Scientist: The target is a DUF1825 domain-containing protein, and the site is a largely helical surface rich in acidic residues. The binder is an antibody Fv with heavy (HC) and light (LC) chains, each numbered sequentially. Residues without a chain label are the target's.

Target: MSDFFDSEIIQEELSEINEMQEKIYESFITFGNMSREQKLEHVEILTNLLEKQQVMYTRLSLSDDPKAIEMRDNLRKSVSSMGFPPETDMLTLFSSMNATIKSLKDYIED

Starting design: VH: QVQLVQSGAEVKKPGASVKVSCKASGYTFTEYMLHWVRQAPGQGLEWMGRILTRTGKTKYAPRLQDRVTMTRDTSTSTVYMELSSLRSEDTAVYYCARIPLYESGSESGRTYWGQGTTVTVSS VL: DVVMTQSPLSLPVTLGQPASISCKSSQSLLDFLDDNLLNWFQQRPGQSPRRLIYKASERASGVPDRFSGSGSGTDFTLKISRVEAEDVGVYYCMQTKHFPLTFGQGTRLEIK

Structure prediction before any mutation:
């Protein structure tokens, strides 16, 4: 049985998600004090993070490995805790989050 | 059987470079990243960096990034670590290792290490 | 860089008795999946290191059940319930949450 999580691709993607999420959480406290350009950069990082999380969720959902299923569920909780309404359907959650990000971007740009 | 075999001991003068090899066998080389870790005599372990074997993409410890280069050759299942501008404090045993950072699956937390390569930097 | 501080640095233990090693990190090791990315390694005299514990408390395959790990966030502990002669060596904690990856200073375990 090939181990989904031992692959270099998955290890790299998980590391990148961790790094981007740390950047977002560090910046979130200071968001109100950011310049317009800093706010747009923050939104771009957040957009990229959500895209990677959605891809990882899909990869984890395609696995039969019980540890992948556990990680998928933990990823869902992590994404929901970023301040978006809880949803039972992950596609709906990501659509909601992308719409919220677009609204935030439009607000910053006027 | 997973095995990492490193090149032999090296003696270098300050200012020179050293290139240590690590040949992997017993698994699909391009599916696992490899790390380099060194240990100065009587000292602890220091992480130097890692290389993605499929793409060659690297991350280095910031203290060393100006002097370290990691490469790989997928045709020989071998990674290389080159450290330039050697100083006496670079005297250490250098290990390559397969260390999964996010664990789940059939490997059950196992790591695989080379036997170590002693590099001595002296005048 | 995340600093990993081990205590004690030298640990003489009577054969058959328990041993306990502390590791404290300068930053939380809890990741976005609620896993603590803290590892324990053993290096026997003259050998390469091997991983004993990952995710703070999960025993790696082939590691005897007398080894256990606990802790969360910044404070972690490795315990050996009954020390055996083969347990002599240096023990390192290692964090893999933050870049660059960092080890503790090591704890030398000796039979007294």
């Amino acid at each position: 049985m090939s181990d989904f999580f031992d692959s270099e691709i998955i290890q790299e993607e998980l590391s990148e998600i961790n790094e981007m999420q740390e950047k977002i959480y560090e910046s979130f406290i200071t968001f109100g004090n950011m310049s317009r350009e800093q706010k747009l950069e923050h939104v771009e990082i957040l957009t990229n993070l959500l895209e990677k999380q959605q891809v990882m969720y899909t990869r984890l959902s395609l696995s039969d490995d019980p540890k992948a299923i556990e990680m998928r569920d933990n990823l869902r909780k992590s994404v929901s805790s970023m301040g978006f309404p809880p949803e039972t359907d992950m596609l709906t959650l990501f659509s909601s989050m992308n719409a919220t990000i677009k609204s935030l971007k439009d607000y910053i740009e006027d | 059987q997973v095995q990492l075999v490193q090149s032999g001991a090296e003696v270098k003068k300050p200012g020179a470079s050293v290139k240590v090899s690590c040949k992997a066998s017993g698994y699909t080389f391009t599916e696992y990243m490899l790390h380099w870790v060194r240990q100065a005599p009587g000292q602890g372990l220091e992480w130097m960096g890692r290389i993605l074997t499929r793409t060659g993409k690297t991350k280095y410890a910031p203290r060393l990034q100006d002097r370290v280069t990691m490469t790989r050759d997928t045709s020989t299942s071998t990674v290389y670590m080159e450290l330039s501008s050697l100083r006496s404090e670079d005297t250490a045993v250098y290990y390559c290792a397969r260390i999964p950072l996010y664990e789940s699956g059939s490997e059950s937390g196992r790591t695989y290490w080379g036997q170590g390569t002693t590099v001595t930097v002296s005048s | 860089d995340v600093v990993m501080t081990q205590s004690p640095l030298s640990l003489p233990v009577t054969l058959g008795q328990p041993a306990s090693i502390s590791c404290k990190s300068s930053q939380s090791l809890l990741d976005f999946l609620d896993d603590n990315l803290l590892n324990w390694f053993q290096q026997r005299p003259g050998q390469s290191p091997r991983r004993l514990i990952y995710k703070a408390s999960e025993r790696a395959s082939g590691v005897p059940d007398r080894f256990s790990g606990s802790g969360s966030g910044t404070d972690f502990t490795l315990k050996i319930s009954r020390v055996e002669a083969e347990d002599v060596g240096v023990y390192y904690c290692m964090q893999t949450k933050h870049f660059p990856l960092t080890f503790g200073q090591g704890t030398r375990l000796e039979i007294k």

Colleague: Every structure and binding outcome here is computed, not measured.

Scientist: The first round is HC Y32T, in CDR-H1, where the tyrosine rests against D6. Which way does binding move?

Colleague: Downward, by prediction, so tyrosine stays. The variant has no reliable structure, but threonine may be too short to replace the ring.

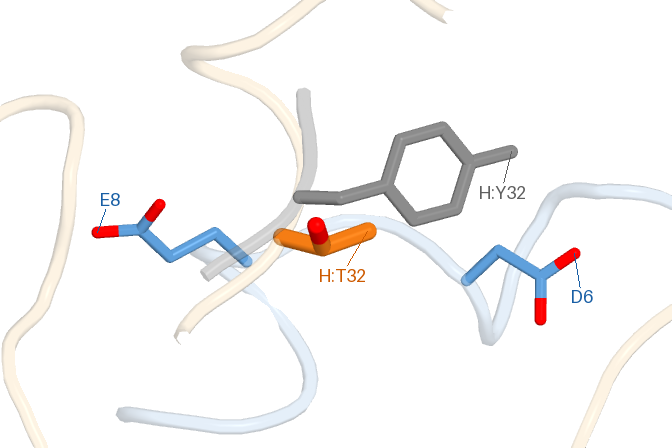
HC Y32T, with the old side chain gray, the new one orange, and target residues D6 and E8 blue. These views use one predicted model apiece and draw its polar contacts as dashes; only those that persist from model to model count as bonds in the text.

Scientist: LC F32, in CDR-L1, touches I17, N18, Q21 and L75, and its backbone hydrogen-bonds to S78. Does binding go down with LC F32S?

Colleague: Yes, predicted binding falls sharply. Serine may be too small and polar for this patch, though there is no dependable pose to confirm that.

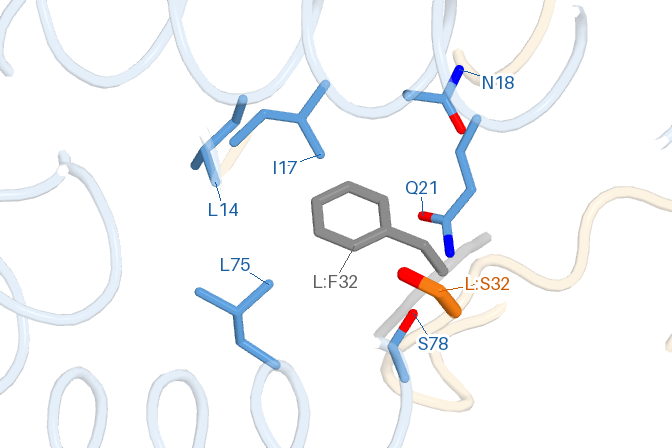
LC F32S laid onto the earlier pose, with L14, I17, N18, Q21, L75 and S78.

Scientist: HC T30 only grazes E8. Is HC T30V a stronger or weaker binder?

Colleague: Neither; it is expected to bind about equally. Valine also grazes E8, and HC S106 gains a hydrogen bond to D3 without evident benefit. Threonine stays.

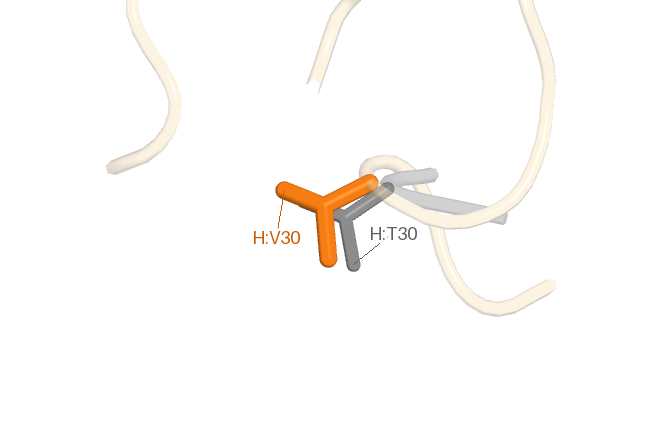
HC T30V, with no target residue close enough to draw.

Scientist: HC S104, in CDR-H3, lies against F5. What happens with HC S104Y?

Colleague: Predicted binding improves, making this the best design so far. Tyrosine reaches both F5 and M71, probably burying more nonpolar surface. The backbones of HC S106 and HC E107 gain hydrogen bonds to D6, although HC K57 loses its salt bridge with E12.

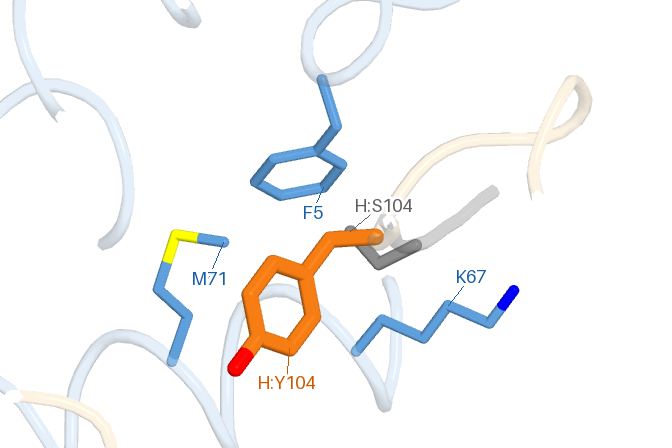
HC S104Y with F5, K67 and M71.

Scientist: In the same loop, HC P100 hardly reaches Q11. Would HC P100L be worth keeping?

Colleague: Yes, modelled binding improves, and it carries forward. Leucine fits against D6 and Q11, plausibly filling space that proline leaves open. HC K57 also picks up a salt bridge with E16.

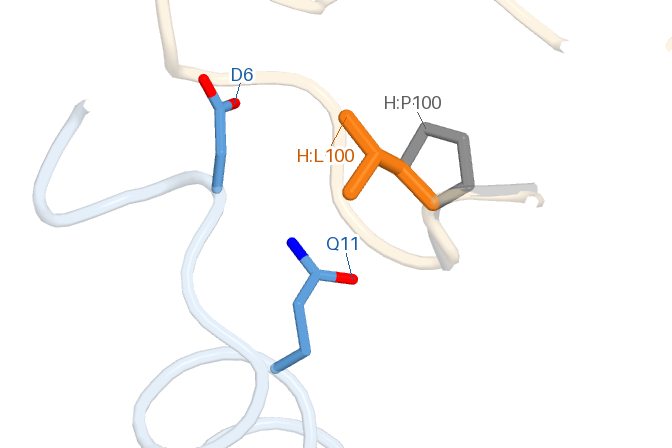
HC P100L with D6 and Q11.

Scientist: HC E31 hydrogen-bonds to S2 and, backbone to backbone, to E8. Your call on HC E31K: keep, cut or indifferent?

Colleague: Indifferent; computed binding is flat, so it isn't adopted. Lysine keeps the E8 bond, touches D3, D6 and S7, forms a salt bridge with D3 and bonds to its backbone. LC K97 loses a hydrogen bond to N18, perhaps offsetting those gains.

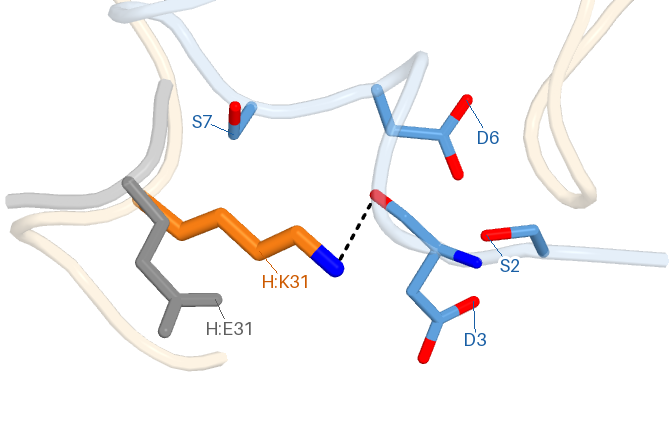
HC E31K with S2, D3, D6 and S7.

Scientist: In CDR-H2, HC R50 forms a salt bridge with E12, and HC T55 brushes E8. Which direction does binding take with HC R50G plus HC T55R?

Colleague: It is predicted to deteriorate, so both are dropped. HC R55 takes over the E12 bridge, while the glycine makes no lasting contact. HC M33 loses its backbone bond to E8, HC R54 leaves I9, and LC F32 leaves N18. The swap may unsettle the fit, but either change could be responsible.

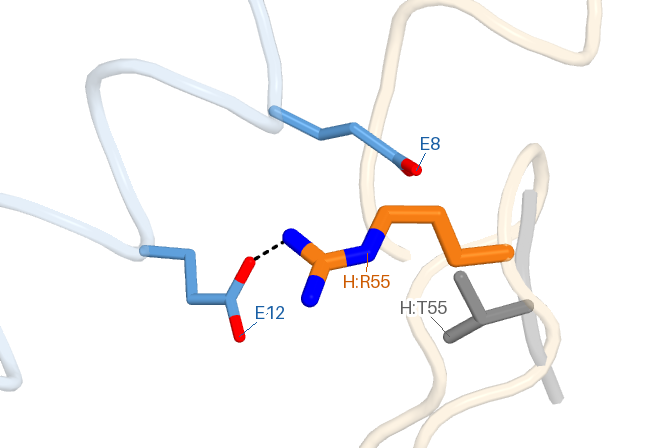
HC T55R with E8 and E12.

Scientist: HC L100 contacts D6 and Q11, while HC G105 skims D3, F5 and D6. Does binding fall with HC L100P plus HC G105D?

Colleague: Yes, steeply in the prediction, and no trustworthy pose emerges. The pair removes a helpful leucine and puts negative charge near D3 and D6. Both may hurt, but their effects can't be separated.

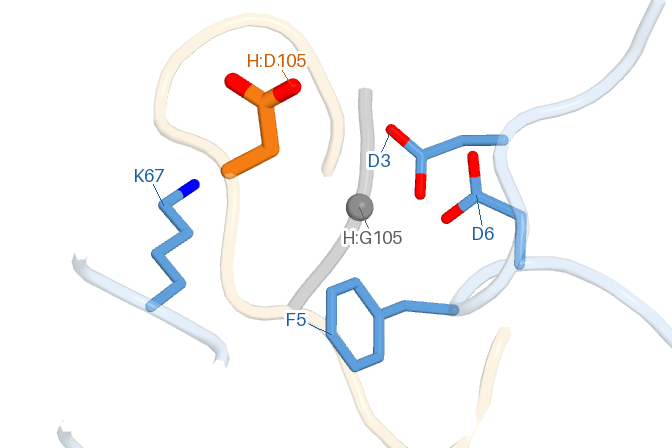
HC G105D laid onto the earlier pose, with D3, F5, D6 and K67.

Scientist: Back to HC E31 and its bonds to S2 and E8. Is HC E31R stronger or weaker than the best design so far?

Colleague: Neither, as modelled, so glutamate remains. Arginine keeps the E8 bond, bonds to the D3 backbone and touches S7. Meanwhile CDR-L1 loses contacts with Q21, N74 and L75, which may cancel any benefit.

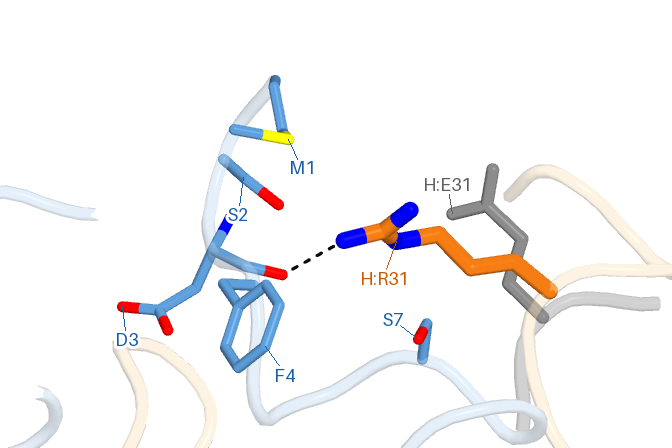
HC E31R with M1, S2, D3, F4 and S7.

Scientist: HC E107 sits against D6 and bonds to it through its own backbone. What happens with HC E107H?

Colleague: Predicted binding gets weaker. Histidine contacts K67 instead, and HC E103 ends up near the like-charged D6. The loop seems to shift, trading a hydrogen bond for repulsion.

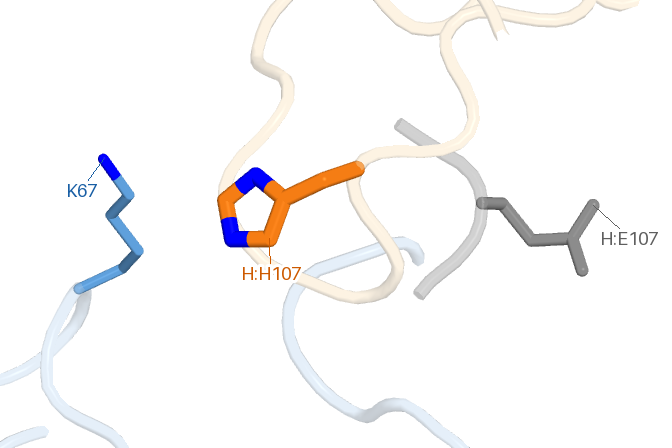
HC E107H with K67, the old binder laid onto the new pose.

Scientist: HC Y32 now touches S2 and D6. Is HC Y32F worth adopting?

Colleague: Not especially; expected binding barely changes. Phenylalanine keeps both contacts, though CDR-L1 loses ones with Q21, N74 and L75. Given the threonine result, the ring probably matters more than the hydroxyl.

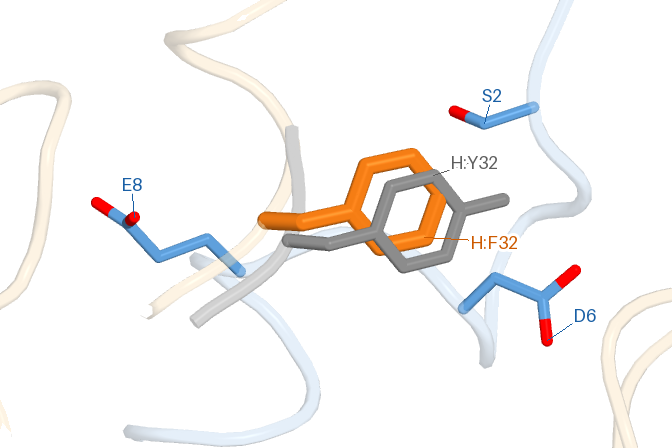
HC Y32F with S2, D6 and E8.

Scientist: LC F32 currently lies against L14, I17, N18, Q21 and L75. Keep, cut or indifferent on LC F32T?

Colleague: Indifferent; predicted binding is level, and phenylalanine stays. Threonine gives up that packing, but its backbone takes over the N74 bond from LC L33. HC Y104 reaches L14 and LC L33 reaches E70, possibly compensating. The serine variant lacks HC Y104, which might explain the contrast.

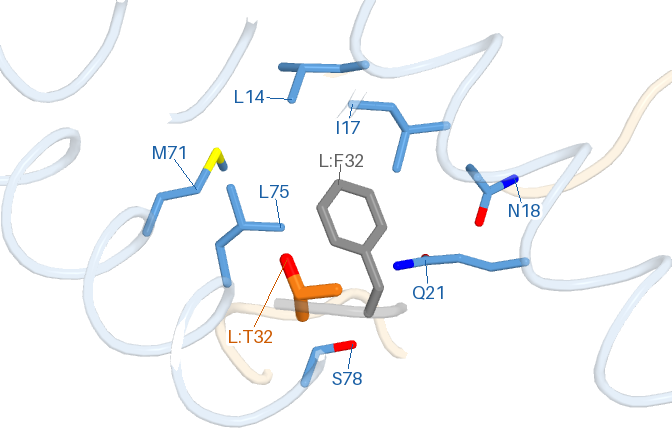
LC F32T with L14, I17, N18, Q21, M71, L75 and S78.

Scientist: HC R50N replaces the arginine paired with E12. Which way does binding go?

Colleague: Neither way, by prediction, so it is set aside. Asparagine has no stable contact, and CDR-L1 again loses contacts with Q21, N74 and L75. That salt bridge appears dispensable.

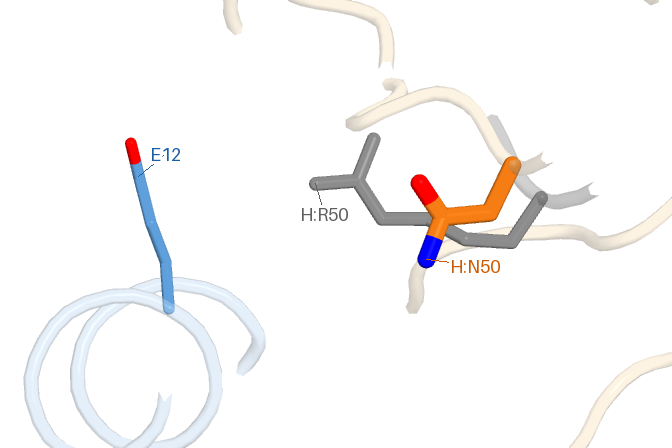
HC R50N with E12.

Scientist: HC G105 only skims D3, F5 and D6. Does HC G105R lower binding?

Colleague: Yes, computed binding drops. Arginine forms salt bridges with D3 and D65, but HC S106 and HC E107 lose their hydrogen bonds to D6. Glycine may allow a loop shape that matters more than the added charge pairs.

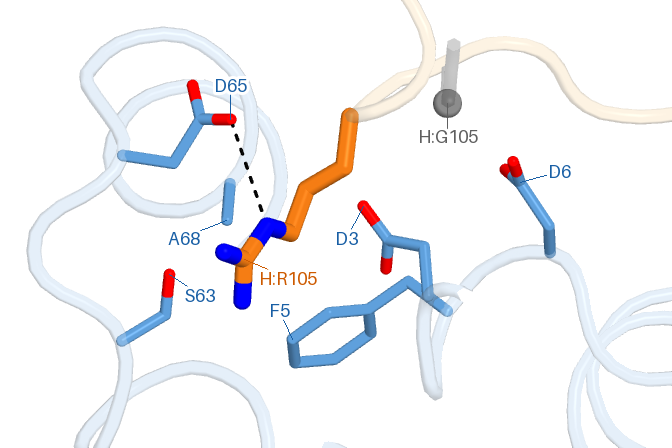
HC G105R with D3, F5, D6, S63, D65 and A68.

Scientist: Next, HC E31K comes with LC F32Y. The glutamate bonds to S2 and E8, and the phenylalanine covers L14, I17, N18, Q21 and L75. Stronger or weaker?

Colleague: A stronger predicted binder, and both changes carry forward. Lysine keeps the E8 bond, bonds to the D3 backbone and touches D3, D6 and S7. Tyrosine lies against I17, N18, Q21, L75 and S78 and hydrogen-bonds to the L14 backbone. Since HC E31K alone is neutral, the added hydroxyl probably helps, though it may need the lysine alongside.

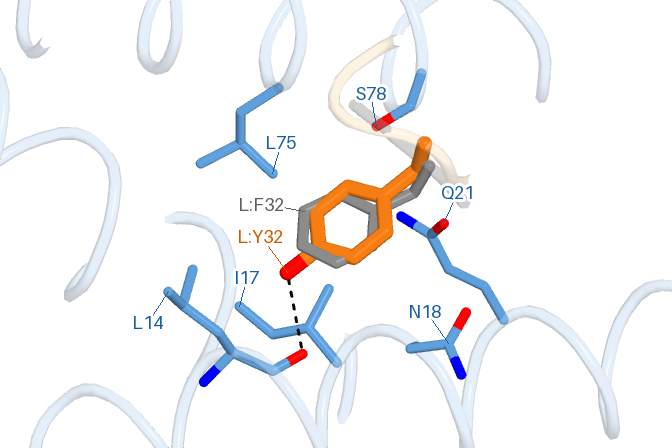
LC F32Y with L14, I17, N18, Q21, L75 and S78.

Scientist: HC E107 holds D6, while LC L33 touches M71 and bonds through its backbone to N74. Would HC E107H plus LC L33H be worth keeping?

Colleague: No, modelled binding declines greatly. HC H107 has no steady partner, and LC H33 keeps M71 but loses the N74 bond. HC K31 and HC S106 lose bonds to D3, and HC S106 loses its backbone bond to D6. HC E107H is unfavorable alone in an earlier design, so it probably contributes; the share of LC L33H is unclear.

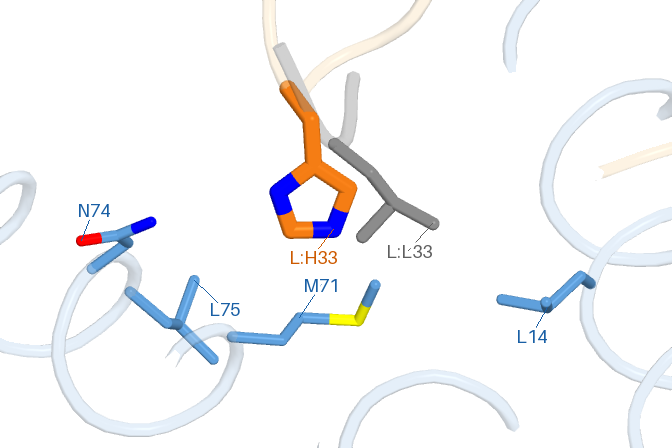
LC L33H with L14, M71, N74 and L75.

Scientist: Which design is best overall?

Colleague: The one combining HC E31K, HC P100L, HC S104Y and LC F32Y. It is predicted to bind far better than the start, with moderate confidence in its interface.

Final design: VH: QVQLVQSGAEVKKPGASVKVSCKASGYTFTKYMLHWVRQAPGQGLEWMGRILTRTGKTKYAPRLQDRVTMTRDTSTSTVYMELSSLRSEDTAVYYCARILLYEYGSESGRTYWGQGTTVTVSS VL: DVVMTQSPLSLPVTLGQPASISCKSSQSLLDYLDDNLLNWFQQRPGQSPRRLIYKASERASGVPDRFSGSGSGTDFTLKISRVEAEDVGVYYCMQTKHFPLTFGQGTRLEIK

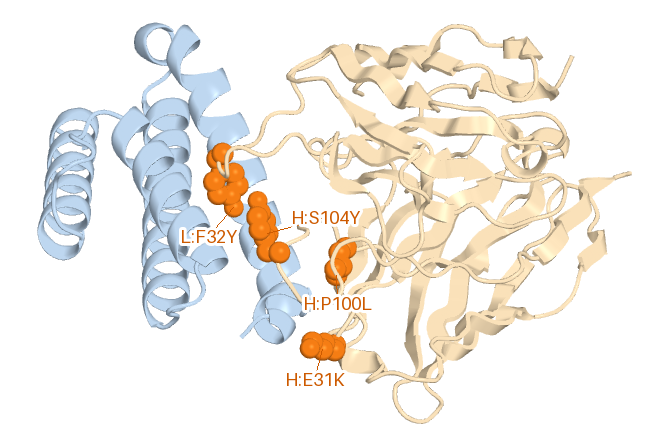
The final complex, with the target pale blue, the binder pale orange, and side chains that differ from the start as orange spheres.

Scientist: So what does this target want from a binder?

Colleague: The predictions favor close packing supported by hydrogen bonds: leucine at HC 100 against D6 and Q11, tyrosine at HC 104 over F5 and M71, and an aromatic ring at HC 32 beside D6. They also favor tyrosine at LC 32, reaching the L14 backbone, together with lysine at HC 31.

Around these, HC M33, HC T53 and HC R54 hold E8 through their backbones, as HC L101 and HC Y102 hold Q11. Lysines at HC 57, HC 59 and LC 97 meet E12, E16, E19 and E22, though no round tests them.

Despite the site's acidity, extra positive charge alone brings no predicted gain. The predictions favor keeping HC G105 and HC E107, apparently to preserve the loop's bonds to D6, and avoiding threonine at HC 32, serine at LC 32, and salt bridges that come at the cost of those D6 bonds.